Engineer: The target is a metallopeptidase family protein: MFPVSRERFEAAVMQAIEAIPAEFQPYLEDIHFLVADDSGLRLFGLYEGAGVLAETNLPPRITLFKDTHEHFAESWQELETQVRRTLEHEIGHHFQMGEQELPH

The starting binder is an antibody Fv: VH: QVQLVQSGGEVKKPGASVKVSCKASGYIYSFRGVSWVRQAPGQGLEWMGWINAARDKTKYAQKVQGRVSMTIDTHTSTANMELRSLRSDDTAVYYCAKPVFSRFEGGVRPSKLVWGQGTTVTVSS VL: DVVMTQSPLSLPVTLGQPASISCRSSQSLLSKYGTNLLSWFQQRPGQSPRRLIYKASKRASGVPDRFSGSGSGTDFTLKISRVEAEDVGVYYCMQLLQTPYTFGGGTKVEIK

In silico complex, binder last:
Amino acid sequence: MFPVSRERFEAAVMQAIEAIPAEFQPYLEDIHFLVADDSGLRLFGLYEGAGVLAETNLPPRITLFKDTHEHFAESWQELETQVRRTLEHEIGHHFQMGEQELPH
Amino acid sequence: QVQLVQSGGEVKKPGASVKVSCKASGYIYSFRGVSWVRQAPGQGLEWMGWINAARDKTKYAQKVQGRVSMTIDTHTSTANMELRSLRSDDTAVYYCAKPVFSRFEGGVRPSKLVWGQGTTVTVSS
Amino acid sequence: DVVMTQSPLSLPVTLGQPASISCRSSQSLLSKYGTNLLSWFQQRPGQSPRRLIYKASKRASGVPDRFSGSGSGTDFTLKISRVEAEDVGVYYCMQLLQTPYTFGGGTKVEIK
């Protein structure tokens, strides 16, 4: 377990978004990245949207669950790495791609 | 608020090199990605390239390929663009630009593109 | 390279009246993901550019709602519903579909 402040966790999220390859960045500009406390389900993240191909009045949302990340991390580096993995996975849903299909 | 502060203007002779710096000031969560754009006197904007230091990648416009190098020093939050073998048509204002996030109740979102103030480079014999 | 053509090159307007700026691309900017990758920028005299519109029609944060973008594929429009004195400057469209990213030649908006 590695507890962090909400502001520290949000910084990790922003750093992970910036690390997404530049060619994908224009597609992320209307996504809301939410930070929520875990509901006890031990989810890392959740994508809510119709995907990049669909038109909708609601912005796509990616929720990252702070408590889950804290629970499974034993260091700052482990927490940062998992935040990046979670974000890449949920962004994959936005593009309808698997986590391994995003460029590294 | 995040600001990008660029180095001062320079006058160079043809064949020389110039290095324009772009430093982030204010609150910064990460400084790993920057785009560079230039504007010749009385003309429009021209994209020069970008750097993504998190992925160790650069992309340059073909017009400057082979003469330009872009780097980021993440410890000092400073981006540098070096343009070599200068020609008179490299006379321009050079801008850096970076996406910035907003915090909001519930999370973060991309919010705006922040530009540096510009650096005038004059190439004359 | 994707060529971006703007019209008009100069647009004198009366304060409080609407303004419309056209941008045409040499190829469709509708990506395989269904998104039009076109942005609009404003450059006031003596200032750095600022982004007004992204994804053809979405206003950037802090941009007044008198600015709107429309269009798809190869034809795009920026509209200012009621021009204010602070809207004087040069407006650029920019495609982000593929590198090198390219700008239109600019449209100078001025008060007549």

With each chain numbered sequentially, what does the site look like?

Analyst: Every structure and outcome here is a prediction, with no measurement behind it. The heavy chain covers the target helix bearing M14 and E18, while CDR-H3 pairs backbone to backbone with target strand residues F33 and V35. The light chain surrounds target Y27 and forms salt bridges to target E29 and D30.

Engineer: What does light-chain L96M in CDR-L3 do?

Analyst: It scores level with the starting design, which remains the incumbent, our best so far. Leucine rests against target P26, whereas the more flexible methionine finds no steady partner. That contact appears dispensable.

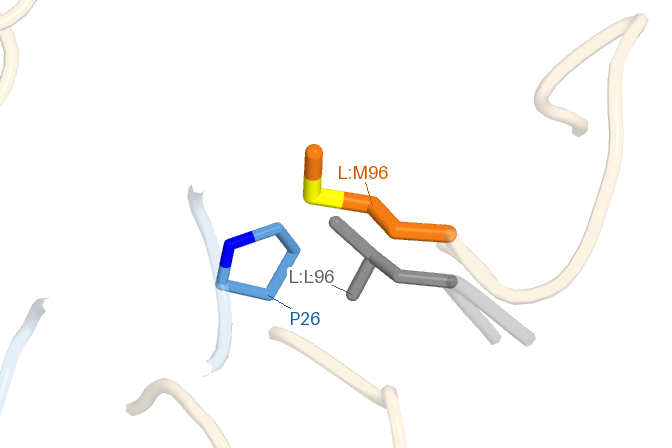
Light-chain L96M beside target P26, with the old side chain in gray, the new one in orange and the target in blue. Each close-up shows one of several predicted models, with close polar atoms joined by dashes; the discussion ignores those that don't recur across predictions.

Engineer: And light-chain S31T with K32R, in CDR-L1?

Analyst: The pair is predicted to be tolerated, without a gain, so the incumbent stays. Threonine retains serine's hydroxyl, along with its hydrogen bond and packing to target Y27. Lysine only grazes target L53, while arginine forms a salt bridge with target E99, to no evident net benefit.

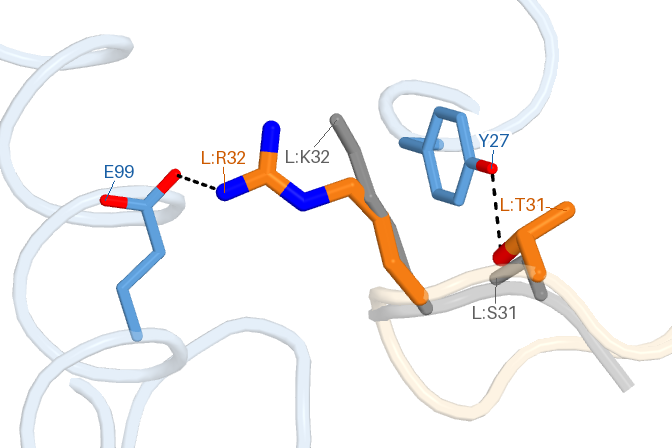
Light-chain S31T and K32R with target Y27 and E99.

Engineer: What about heavy-chain G33F in CDR-H1 with P99K in CDR-H3?

Analyst: The calculation favors this variant, and it becomes the incumbent. Phenylalanine keeps glycine's backbone hydrogen bond to target E18 and adds packing against target E18 and A22. Where proline has no steady contact, lysine hydrogen-bonds to target Q25 and pairs with the negative charge of target E29. Added surface and complementary charge could both help, but their contributions cannot be separated.

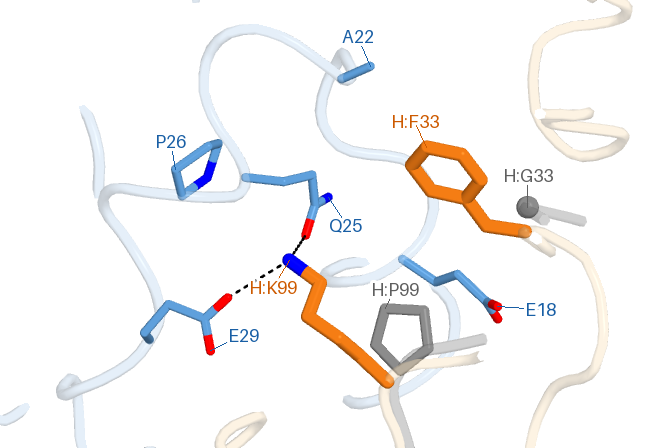
Heavy-chain G33F and P99K with target E18, A22, Q25 and E29.

Engineer: How does heavy-chain G106R, in CDR-H3, fare?

Analyst: It scores about the same and is not kept. Arginine preserves the backbone pairing with target V35, adding packing on target L34 and a backbone hydrogen bond to target R6. It also approaches the positive target R61, which may offset those additions.

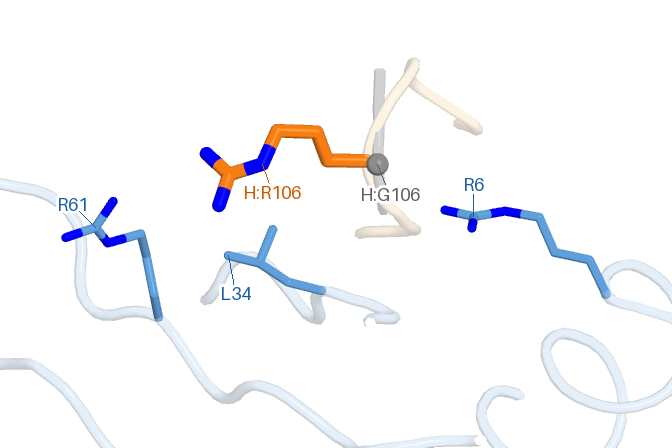
Heavy-chain G106R with target R6, L34 and R61.

Engineer: And heavy-chain V108I in the same loop?

Analyst: The calculation has no preference, so valine stays. Both residues touch target M14 and pair with the backbone of target F33. The larger isoleucine also reaches target E10 and V13, but heavy-chain P110 loses target I17, perhaps an even trade.

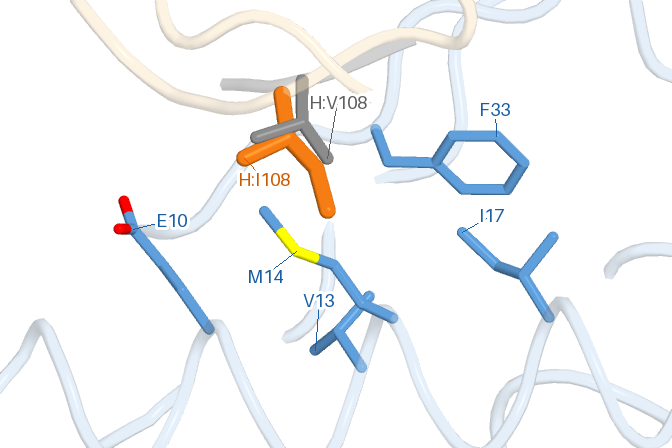
Heavy-chain V108I with target E10, V13, M14 and F33.

Engineer: What happens with heavy-chain F31L in CDR-H1 plus R109A in CDR-H3?

Analyst: They are predicted to be neutral together and are not carried forward. Leucine, like phenylalanine, merely brushes target E18, and alanine still touches target H32 as arginine does. Neither large side chain seems essential.

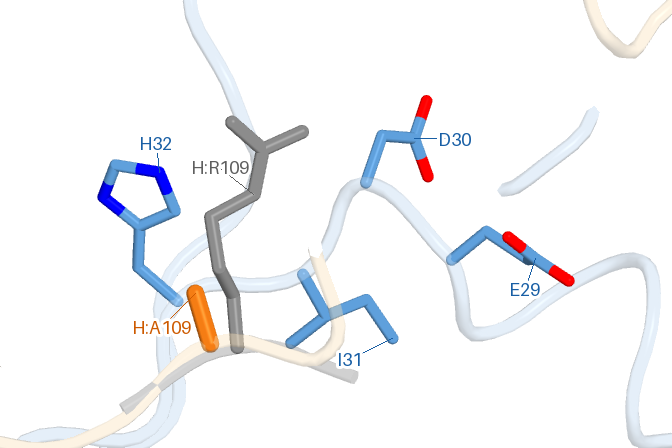
Heavy-chain R109A with target E29, D30, I31 and H32.

Engineer: How about heavy-chain F104Y and P110R, both in CDR-H3?

Analyst: This variant scores below the incumbent and is dropped. Phenylalanine lies against target H32 and L34, but tyrosine holds no steady contact. Proline's packing against target I17 and F33 gives way to an arginine that only skims target E29. More polar side chains may suit these largely nonpolar surfaces poorly, though either substitution could be responsible.

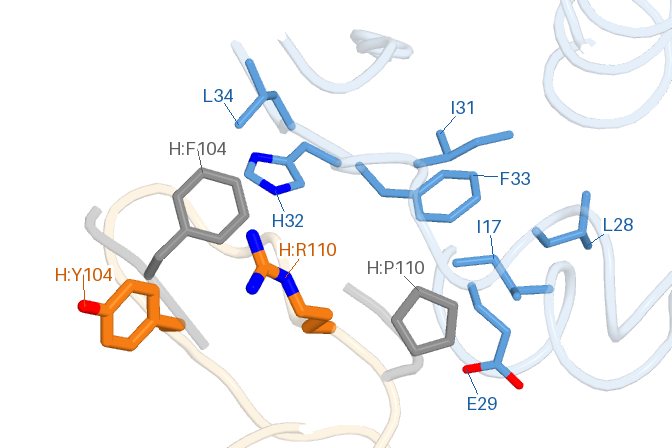
Heavy-chain F104Y and P110R with target I17, E29, H32, F33 and L34.

Engineer: And heavy-chain P110I alone?

Analyst: It is predicted to be advantageous, giving a new incumbent. Packing shifts from target I17 and F33 to target L28 and E29. Nearby, heavy-chain F101, G106 and V108 gain contacts with target E18, R6 and E10 respectively, although heavy-chain F33 loses target E18. A larger hydrophobic side chain may fit better here, or removing proline's backbone constraint may let the loop settle.

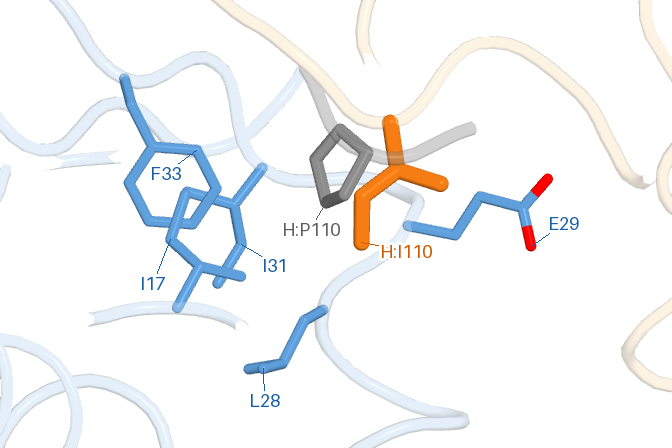
Heavy-chain P110I with target I17, L28, E29 and F33.

Engineer: What does heavy-chain Y29W do in CDR-H1?

Analyst: It scores on a par with the incumbent, so tyrosine remains. Tyrosine lies along target E7, A11 and M14, while tryptophan retains only E7 and M14. The bigger ring brings no apparent advantage.

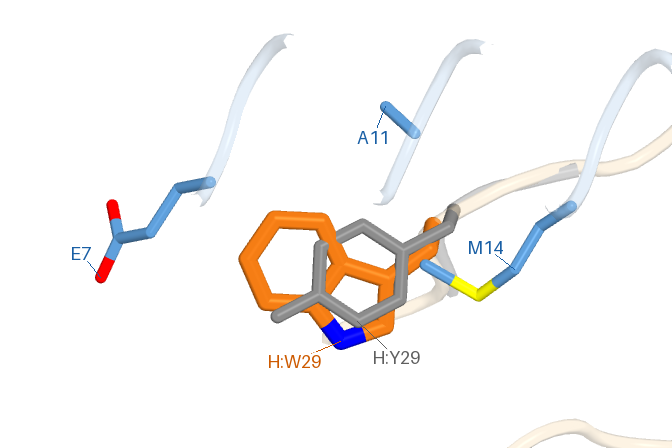
Heavy-chain Y29W with target E7, A11 and M14.

Engineer: And heavy-chain A54G in CDR-H2 with light-chain T35A in CDR-L1?

Analyst: This pair scores above the incumbent and replaces it. Heavy-chain position 54 exchanges packing on target A19 for a backbone hydrogen bond to target R84, and heavy-chain N52 regains one to the backbone of target I20. Light-chain alanine touches target Y27 just as threonine does. Glycine's flexibility might improve the loop's hydrogen bonding, but no variant isolates either substitution.

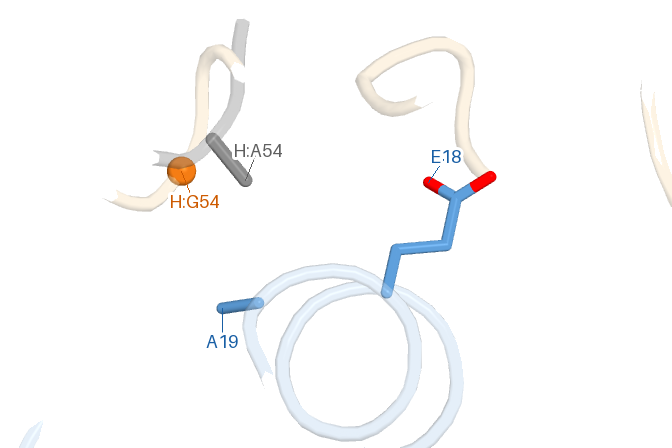
Heavy-chain A54G with target E18 and A19.

Engineer: What of heavy-chain A53G in CDR-H2 with light-chain Y33F in CDR-L1?

Analyst: The variant is neither favored nor disfavored, and the incumbent stands. Heavy-chain position 53 has no steady target contact either way. Light-chain phenylalanine sits against the same target residues as tyrosine: F24, Y27, V52 and F95. This hydrophobic patch seems not to need the hydroxyl.

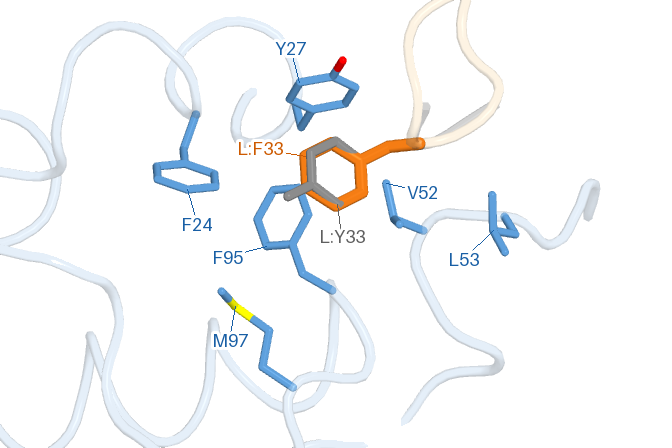
Light-chain Y33F with target F24, Y27, V52 and F95.

Engineer: How do heavy-chain S30V and R32T, in CDR-H1, compare?

Analyst: They score much like the incumbent and are set aside. Valine keeps serine's packing on target M14 and Q15 but lacks the hydroxyl that bonds to target E18. Threonine gives up arginine's packing, keeps the backbone bond to that glutamate and adds another hydrogen bond to it. One donor may be standing in for the other.

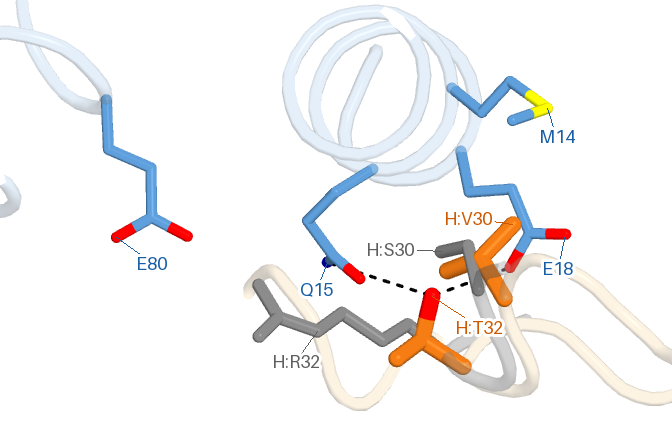
Heavy-chain S30V and R32T with target M14, Q15 and E18.

Engineer: And heavy-chain Y29M?

Analyst: Methionine is predicted to be tolerated but no better, so it is not adopted. It preserves the packing on target A11 and M14 and the backbone hydrogen bond to target Q15, and also reaches target E7. An aromatic ring appears optional here.

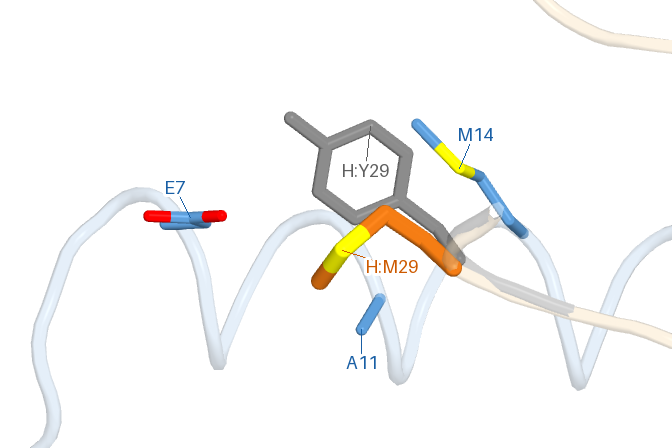
Heavy-chain Y29M with target E7, A11 and M14.

Engineer: What about heavy-chain I110F?

Analyst: The two score about equally, and isoleucine stays. Phenylalanine keeps contact with target E29 but loses target L28, while other contacts come and go. The position seems to accept more than one bulky hydrophobic shape.

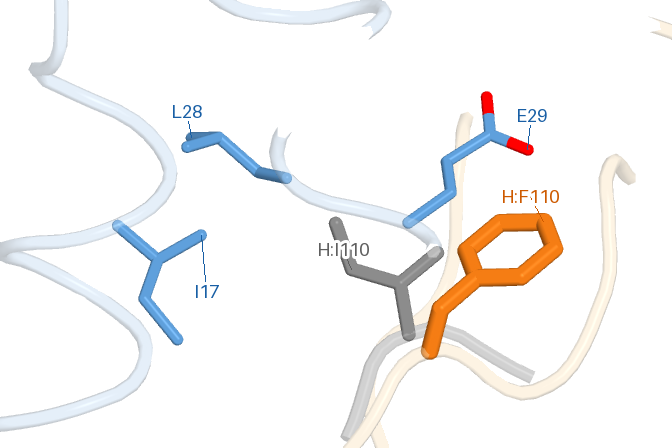
Heavy-chain I110F with target I17, L28 and E29.

Engineer: And heavy-chain F33I with F104L?

Analyst: That combination is disfavored by the calculation, so both phenylalanines stay. Isoleucine keeps target E18 but trades target A22 for Q25, and leucine holds target H32 while losing L34. CDR-H2 also loses hydrogen bonds to target I20 and R84 and a salt bridge to target E88, gaining a bond to the target E18 backbone. The rings may help seat the loops, though the cost cannot be assigned to either one.

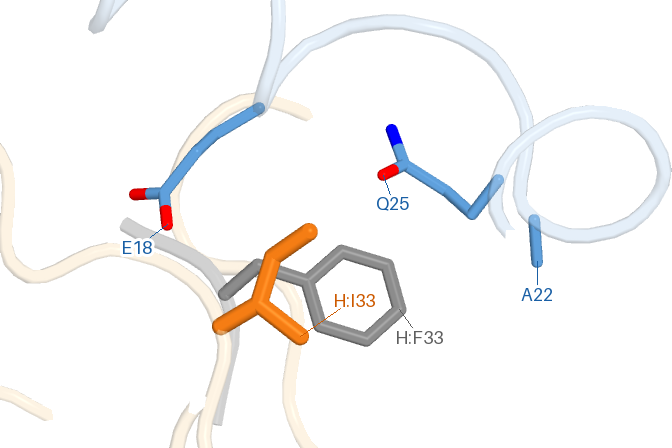
Heavy-chain F33I with target E18, A22 and Q25.

Engineer: Which design comes out best overall?

Analyst: The one carrying heavy-chain G33F, A54G, P99K and P110I with light-chain T35A. It scores far above the start, and its interface is confidently predicted.

Its sequence is: VH: QVQLVQSGGEVKKPGASVKVSCKASGYIYSFRFVSWVRQAPGQGLEWMGWINAGRDKTKYAQKVQGRVSMTIDTHTSTANMELRSLRSDDTAVYYCAKKVFSRFEGGVRISKLVWGQGTTVTVSS VL: DVVMTQSPLSLPVTLGQPASISCRSSQSLLSKYGANLLSWFQQRPGQSPRRLIYKASKRASGVPDRFSGSGSGTDFTLKISRVEAEDVGVYYCMQLLQTPYTFGGGTKVEIK

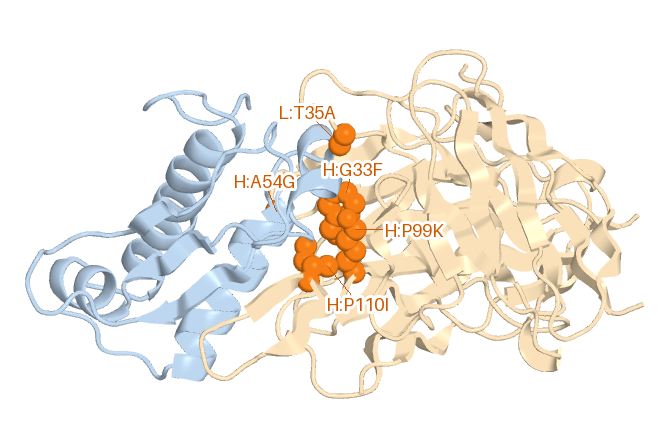
The final complex, with the target in pale blue, the binder in pale orange and side chains that differ from the start as orange spheres.

Engineer: So what does this target want from a binder?

Analyst: The predictions favor a sizeable hydrophobic residue at heavy-chain 110, near target L28 and E29. They also favor heavy-chain F33 over target A22 together with heavy-chain K99 against target E29, and small residues at heavy-chain 54 and light-chain 35, though each pair is supported only as a pair.

The favored models keep the CDR-H3 backbone paired with the target strand, hydrogen-bond donors around target E18, positive side chains facing target E10, E18, E29 and D30, and an aromatic ring at light-chain 33. Heavy-chain 29 accepts tyrosine, tryptophan or methionine along target M14.

Be wary of replacing heavy-chain F104: both variants that do so lose its contact with target L34 and are predicted to be damaging. Their accompanying substitutions, arginine at heavy-chain 110 and isoleucine at heavy-chain 33, remain suspect too. Nor does an extra contact or salt bridge guarantee better predicted binding.